The target was a bacterial methylated-DNA-[protein]-cysteine S-methyltransferase DNA binding domain-containing protein.

Target sequence: MSIESSPVPLNKTARIEAIIALIPAGRVVSYGQVADLAGLPGRARLVGKVLRETDKVLPWHRVLGAAGTISLPKGSPSFAEQTGRLQREGVVVIGGRVRMKEWQWQPDLAELLFLLPF

Starting nanobody, numbered sequentially along the chain: EVQLVESGGGLVQAGGSLRLSCAASGFTLSNYIVDWYRQAPGKQRVVVASILNPVNTFYSNSVKGRFTISRDNAKNTVYLQMNSLKPEDTAVYYCAATRLKWWADNSTKYWGQGTQVTVSS

A model of the two together, with the target as the first chain:
Amino acid sequence: MSIESSPVPLNKTARIEAIIALIPAGRVVSYGQVADLAGLPGRARLVGKVLRETDKVLPWHRVLGAAGTISLPKGSPSFAEQTGRLQREGVVVIGGRVRMKEWQWQPDLAELLFLLPF
Amino acid sequence: EVQLVESGGGLVQAGGSLRLSCAASGFTLSNYIVDWYRQAPGKQRVVVASILNPVNTFYSNSVKGRFTISRDNAKNTVYLQMNSLKPEDTAVYYCAATRLKWWADNSTKYWGQGTQVTVSS
């Protein structure tokens, strides 16, 4: 596994998708954290765009706003589905919010770089 | 046109095994999160296993270690391998395929009609 193969040959979308695919069950990340891990600091809005447009099945339910907020309208079917999937994984969700300090994914950077295709 | 069909249910003795299949037609199942639910008599329908991809699976505590969910994209099918079956696993088992869009109001969810699993003592 070589990290030299990643930044120039892989597009930004593929990098973001690769990070999201690795979020473990029972952990959450912010849009900004995904961007940081993908080597794209400051590109949190791009993460949202990727999630809207991707054809891949990703654990998008584990991606939250910086304050731990579910960005979907309360009462919508999609809000209920995201909440339910987090709760099945053991994540405490109160009022559409997750305590990021308690539930945020803290990957070992060396292990993460070993697993990434970029 | 669009269908999910469960199969593989039946009567089995405690300690036995069954493999359930959830086959999709009319759509590509690999683009969907697939959940297996079960509903025991008089109980609410509950999820027992979910698969997004091979490294993103979920199992309820009651089945973890005994059930394995897997996906065969070439056959457009998801399986639930159920080992060490207990009488309390007796239920109608349903598969559901969900394509959620985090921005969208149009989540698509398809359900199968269910397959009965009965585990005798």

All structures and binding outcomes were predicted from computed models of the interface, and none was measured.

## Variant 1: Ser107

The first variant carried isoleucine in place of Ser107, a binder CDR3 residue that hydrogen-bonded to target Ser78. Predicted affinity rose, and this variant became the parent, the design on which further mutations were made. Ile107 lay against target Glu81, while binder Asn56 and Thr98 gained hydrogen bonds to the target's Ile23 backbone and Arg85, respectively. The added packing and these bonds probably outweighed the loss of the serine hydroxyl.

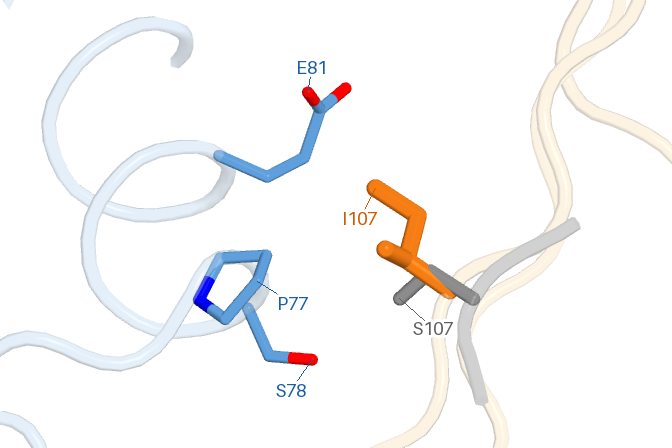
Isoleucine (orange) in place of binder Ser107 (gray), with target Pro77, Ser78 and Glu81 in blue. The close-ups each come from a single predicted structure, whose polar contacts are dashed; the discussion ignores those that don't recur across predictions.

## Variant 2: Leu52

Valine was put in place of Leu52, which rested on target Val57, Leu58 and Pro59 from CDR2. Computed binding went up sharply, and the mutation was kept. Val52 touched the same residues, so the contacts alone did not explain the gain. The shorter, branched side chain may have fitted this nonpolar target loop with less crowding.

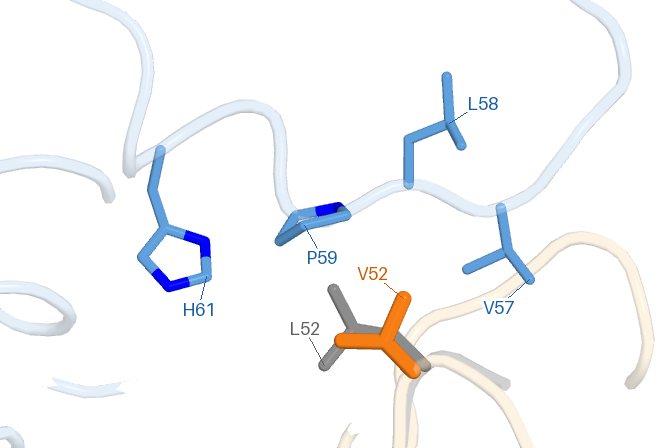
Valine in place of binder Leu52, beside target Val57, Leu58, Pro59 and His61.

## Variant 3: Ile33

This variant had leucine in place of Ile33, a CDR1 residue in contact with target Val57, Trp60 and Arg85. Predicted affinity was essentially unchanged, and the parent was retained. Leucine reached the same partners, suggesting that the site accepted either branching pattern in a nonpolar side chain of this size.

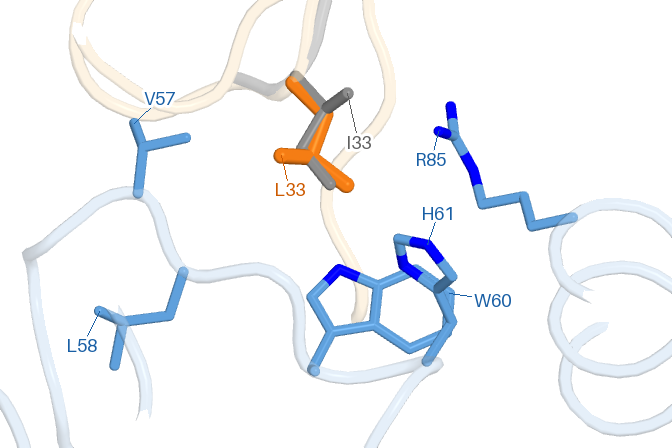
Leucine in place of binder Ile33, with target Val57, Trp60 and Arg85.

## Variant 4: Asn31

In CDR1, lysine was introduced in place of Asn31, which only grazed target Asp55 and Val57. Predicted affinity increased, making this the new parent. Lys31 remained just as peripheral, although binder Trp102 regained a contact with target Leu72. Longer-range attraction between the positive lysine and target Asp55 may have helped, but no salt bridge appeared.

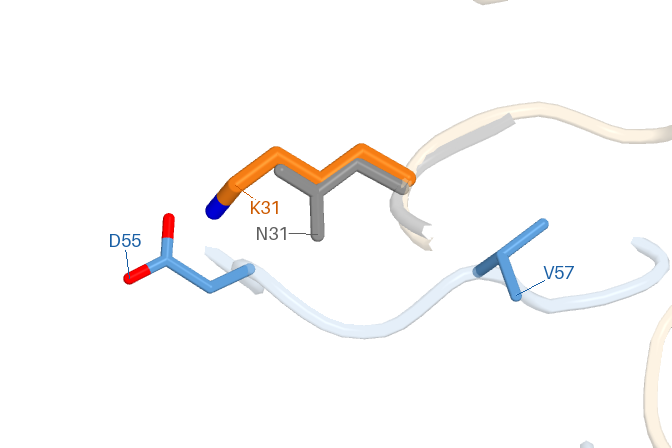
Lysine in place of binder Asn31, near target Asp55 and Val57.

## Variant 5: Asn106

Leucine was tested in place of Asn106, a CDR3 residue in marginal contact with target Ser78. Computed binding held about level, so the mutation was not adopted. Leu106 likewise only brushed Ser78, and binder Trp102 picked up a contact with target Trp60. The added nonpolar surface probably had little to bury itself against.

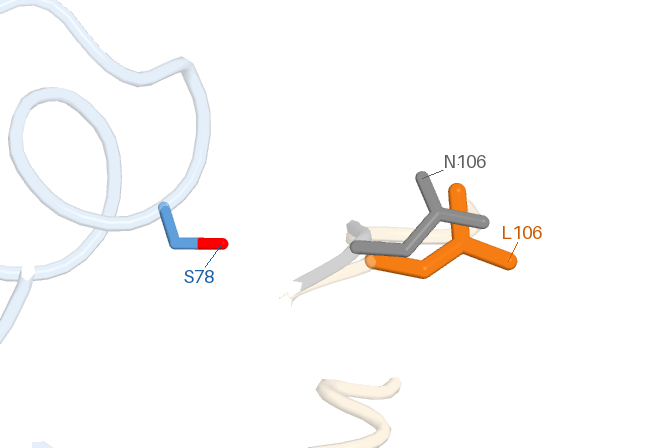
Leucine in place of binder Asn106, next to target Ser78.

## Variant 6: Asp35

The next mutation put glutamate in place of Asp35, the CDR1 residue that formed salt bridges with target Arg85 and Arg88. Predicted affinity fell steeply, and aspartate stayed. Glu35 kept those bridges but brought its negative charge near target Glu81, and binder Ser50 lost its hydrogen bond to target Arg88. The extra methylene probably introduced repulsion and disturbed a closely spaced polar network.

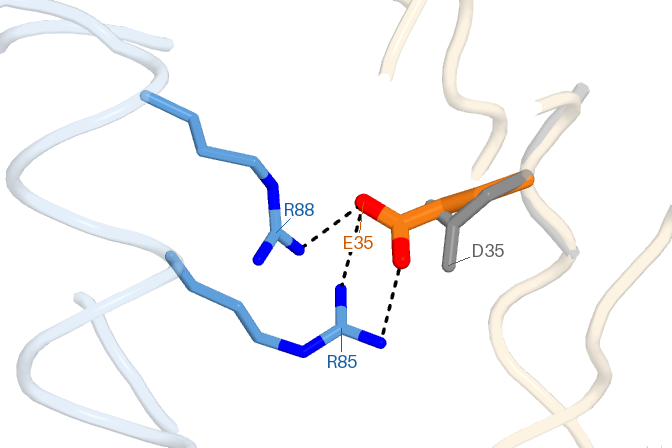
Glutamate in place of binder Asp35, with target Arg85 and Arg88.

## Variant 7: Trp102

Aspartate was modelled in place of Trp102, which leaned on target Arg52 and Leu72 from CDR3. Computed binding went down by a wide margin, and the variant was discarded. Its position on the target could not be modelled reliably, leaving no contacts to interpret. Either the lost aromatic ring or the new charge could have been responsible.

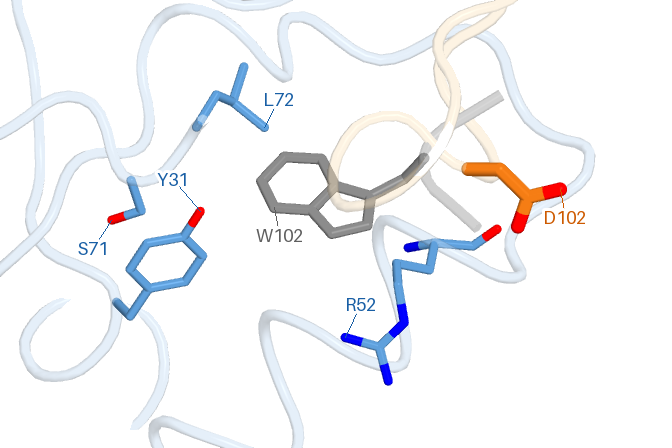
Aspartate in place of binder Trp102, with target Tyr31, Arg52, Ser71 and Leu72.

## Variant 8: Trp102

The same parent then received asparagine in place of Trp102, again removing the ring that contacted target Arg52 and Leu72. Predicted affinity rose, and asparagine was carried forward. Asn102 scarcely touched Arg52, but the neighbouring binder Trp103 now packed against target Tyr31 and Leu51 and hydrogen-bonded to that tyrosine. A smaller residue may have let Trp103 settle into this patch. Because asparagine and aspartate are similar in size, charge became the likelier cause of the aspartate result.

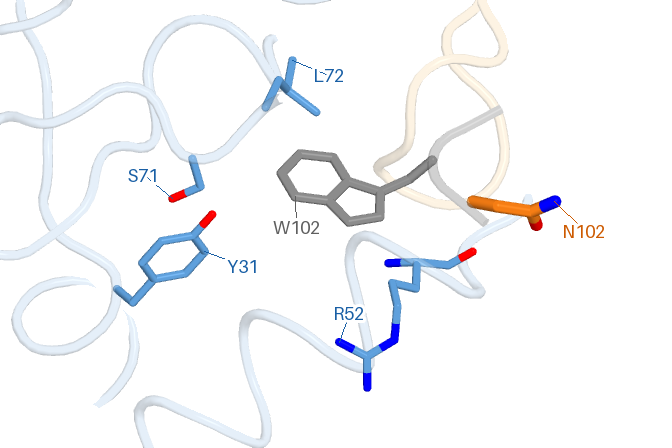
Asparagine in place of binder Trp102, with target Tyr31, Arg52, Ser71 and Leu72.

## Variant 9: Asp105

This variant carried phenylalanine in place of Asp105 in CDR3. The aspartate lay against target Ser76 and Pro77 and hydrogen-bonded to the backbone and side chain of target Ser78. Predicted affinity decreased, and the parent stood. Phe105 made only glancing contact with target Pro73 and Ser78, and binder Trp103 parted from target Tyr31. The likely cost was the hydrogen bonding to Ser78, which a phenyl ring cannot supply.

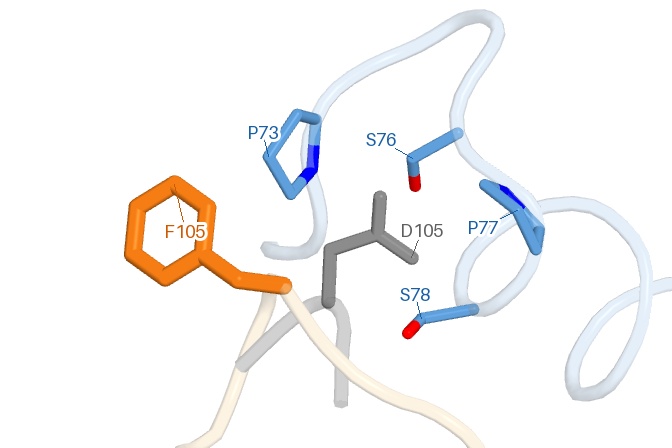
Phenylalanine in place of binder Asp105, near target Pro73, Ser76, Pro77 and Ser78.

## Variant 10: Leu100

Phenylalanine was next tried in place of Leu100, a CDR3 residue seated against target Trp60 and Leu72. Computed binding went down, so leucine remained. Phe100 kept these partners and also reached target Ser78, but binder Trp103 lost its contacts with target Tyr31 and Leu51. The larger ring may have pushed Trp103 out of position on the surface they shared.

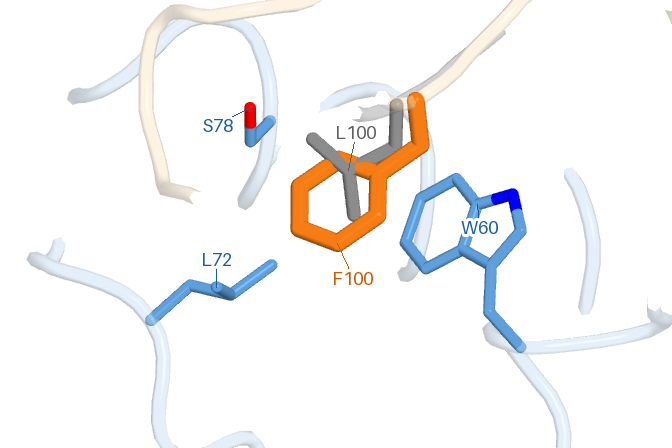
Phenylalanine in place of binder Leu100, with target Trp60, Leu72 and Ser78.

## Variant 11: Trp103

Here CDR3 had phenylalanine in place of Trp103, which hydrogen-bonded to target Tyr31 and packed against it and target Leu51, Arg52, Trp60 and Leu72. Predicted affinity stayed about the same, and the parent kept tryptophan. Phe103 preserved the packing except at Leu72 and had no hydrogen bond to Tyr31. Aromatic coverage of this patch therefore seemed to matter more than that bond.

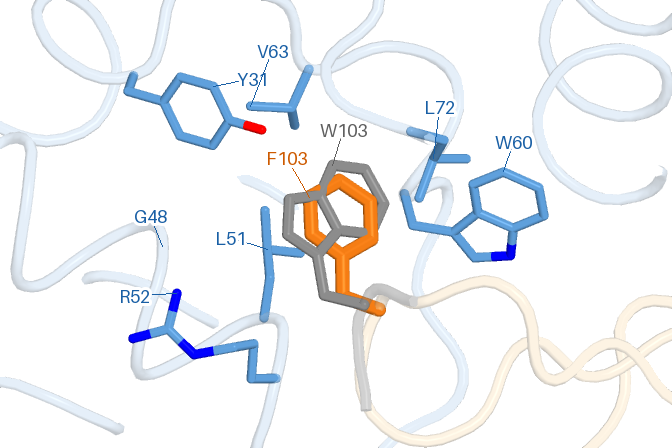
Phenylalanine in place of binder Trp103, among target Tyr31, Leu51, Arg52, Trp60 and Leu72.

## Variant 12: Ile107

Valine was substituted in place of binder Ile107, which by now contacted both Trp60 and Glu81 of the target. Predicted affinity fell, and isoleucine was retained. Val107 touched target Ser78 instead. Being a carbon shorter, it was probably unable to reach the tryptophan ring and the aliphatic stem of the glutamate.

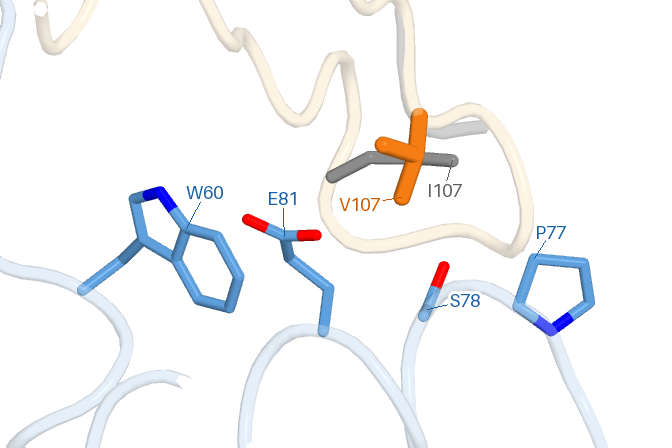
Valine in place of binder Ile107, with target Trp60, Pro77, Ser78 and Glu81.

## Variant 13: Tyr32

In CDR1, valine was put in place of Tyr32, which made only faint contact with target Val57. A large decrease in predicted affinity followed, and the mutation was dropped. Val32 was similarly marginal, but in CDR3, Thr98 lost contact with target Glu81, Leu100 left target Leu72, and Trp103 lost its hydrogen bond to target Tyr31. The binder's tyrosine may have supported the shape of CDR3 in a way that a small, branched residue could not.

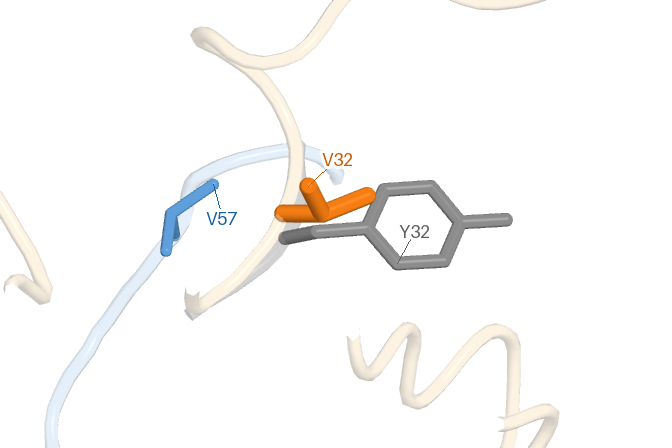
Valine in place of binder Tyr32, near target Val57.

## Variant 14: Tyr32

Threonine was then tested in place of binder Tyr32, at the fringe of target Val57. Computed binding went down, and tyrosine stayed. Thr32 also just brushed Val57, while binder Leu100 lost target Leu72 and binder Trp103 lost target Tyr31. This was again consistent with a supporting role for the ring, although the contacts did not clearly explain why threonine cost less than valine.

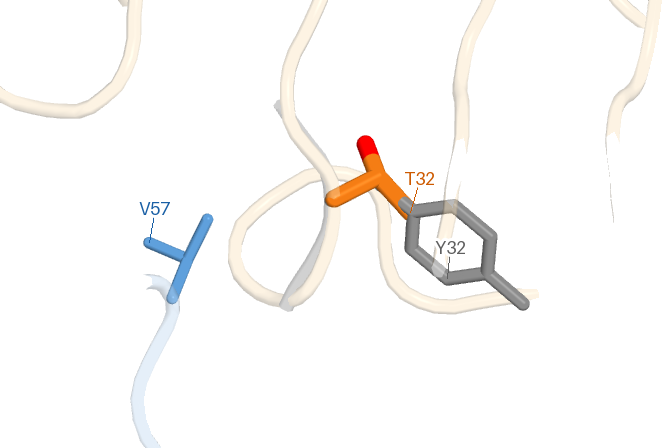
Threonine in place of binder Tyr32, near target Val57.

## Variant 15: Val55

This variant had tyrosine in place of Val55, a CDR2 residue that lightly touched target Leu22. There was no appreciable change in predicted affinity, and the parent was kept. Tyr55 found no consistent partner on the target, so the position probably lay at an edge with room for the larger side chain.

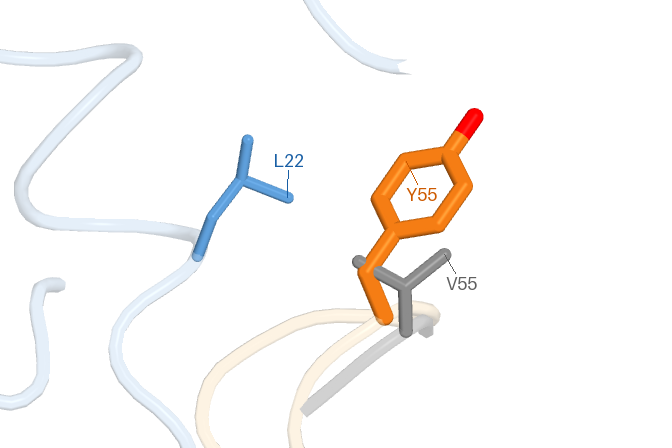
Tyrosine in place of binder Val55, with target Leu22.

## Variant 16: Asn102

Glutamate was introduced in place of binder Asn102, which only skimmed target Arg52. Predicted affinity decreased, leaving asparagine in the parent. Glu102 remained marginal to the arginine and formed no salt bridge. Binder Trp103 lost target Tyr31, and binder Asp105 lost its hydrogen bond to the backbone of target Ser78. Together with the aspartate variant, this suggested that negative charge suited position 102 poorly despite the nearby arginine.

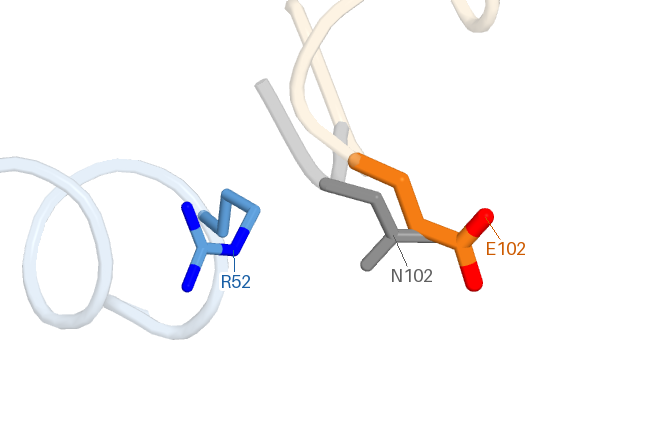
Glutamate in place of binder Asn102, beside target Arg52.

## Variant 17: Trp103

Leucine was modelled in place of binder Trp103, whose ring spanned target Tyr31, Leu51, Arg52, Trp60 and Leu72. Computed binding went down, and the variant was set aside. Leu103 reached only Arg52 and Leu72, and a new hydrogen bond between the backbones of binder Asn102 and target Arg52 did not compensate. Since phenylalanine had been tolerated, the site appeared to favor a broad, flat ring over nonpolar character alone.

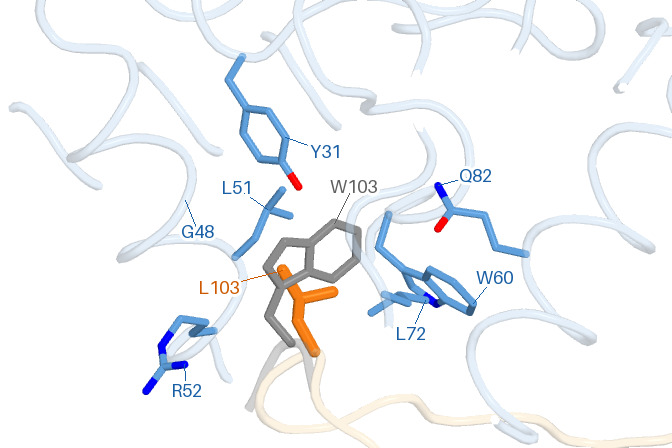
Leucine in place of binder Trp103, among target Tyr31, Leu51, Arg52, Trp60 and Leu72.

## Variant 18: Thr98

The next variant carried asparagine in place of Thr98, a CDR3 residue that rested on target Glu81 and hydrogen-bonded to target Arg85. Predicted affinity fell markedly, and threonine was kept. Asn98 touched Arg85 without the hydrogen bond, and binder Asp35 now sat near the like charge of target Glu81. Binder Tyr37 and Asn53 also lost hydrogen bonds to the target's Arg88 and Ala21 backbone, respectively. Threonine probably helped to organize this charged region, with effects beyond its own contacts.

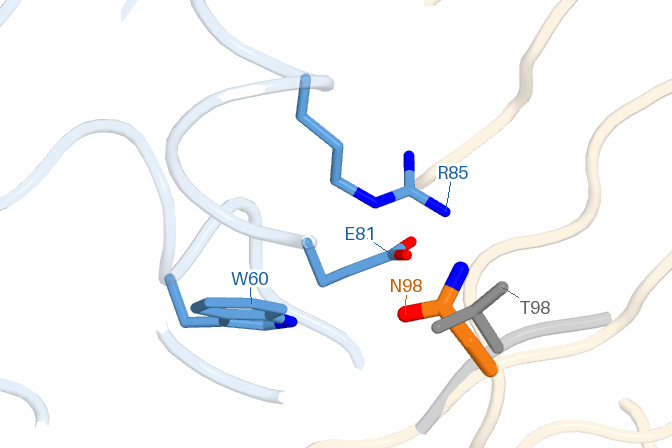
Asparagine in place of binder Thr98, with target Trp60, Glu81 and Arg85.

## Variant 19: Arg99

Isoleucine was put in place of Arg99, a CDR3 residue with no persistent target contact. Computed binding was about unchanged, and the parent remained. Ile99 did not engage the target steadily either. Binder Phe58 gained a contact with target Arg88 while binder Ile33 and Asp105 lost some packing, shifts that apparently had little net effect.

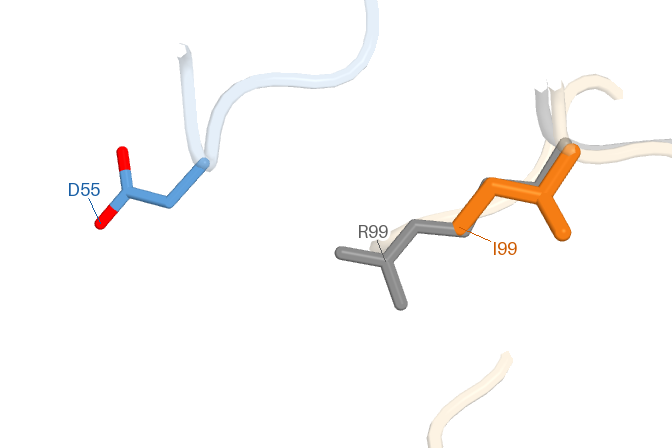
Isoleucine in place of binder Arg99, with target Asp55.

## The resulting design and the target's preferences

The best design was variant 8, which combined lysine in place of Asn31, valine in place of Leu52, asparagine in place of Trp102 and isoleucine in place of Ser107. Its predicted affinity was far above that of the starting nanobody, and its interface was modelled with confidence.

Final sequence: EVQLVESGGGLVQAGGSLRLSCAASGFTLSKYIVDWYRQAPGKQRVVVASIVNPVNTFYSNSVKGRFTISRDNAKNTVYLQMNSLKPEDTAVYYCAATRLKNWADNITKYWGQGTQVTVSS

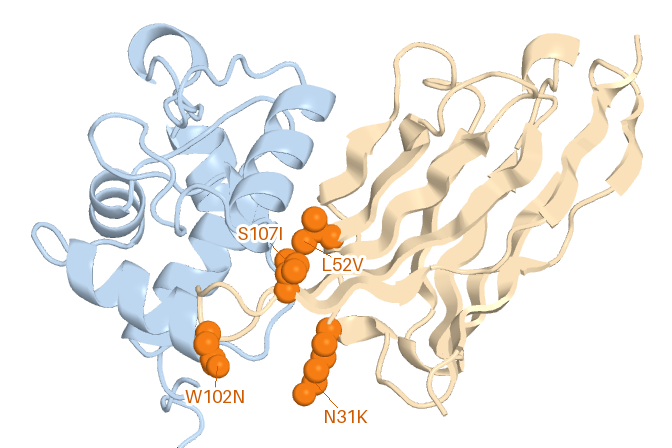
The whole final complex, with the target pale blue, the binder pale orange and side chains that differ from the start as orange spheres.

The predictions favored an aromatic ring at binder position 103, either tryptophan or phenylalanine, over the target patch around Tyr31, Leu51, Arg52 and Trp60. Nearby in the binder, they favored leucine at 100, neutral asparagine at 102 and isoleucine at 107. Compact valine at 52 suited the target's Val57 to Pro59 loop, and lysine at 31 was preferred near target Asp55.

Polar contacts appeared to depend on geometry as well as charge. The target helix bearing Glu81, Arg85 and Arg88 was best met by the short Asp35 and by Thr98 of the binder, with binder Tyr37 and Ser50 also bonding to Arg88. Binder Asp105 supplied hydrogen bonds to target Ser78. Binder Asn53 and Asn56 bonded to the target backbone around Ala21, although neither was varied.

The predictions argued against acidic residues at binder position 102, a longer acid at 35, asparagine at 98, phenylalanine at 100 or 105, and smaller aliphatic residues at 103 or 107. The mutations tried at 33, 55, 99 and 106 made little difference. The models also favored keeping binder Tyr32, which hardly touched the target but seemed to support the residues that did.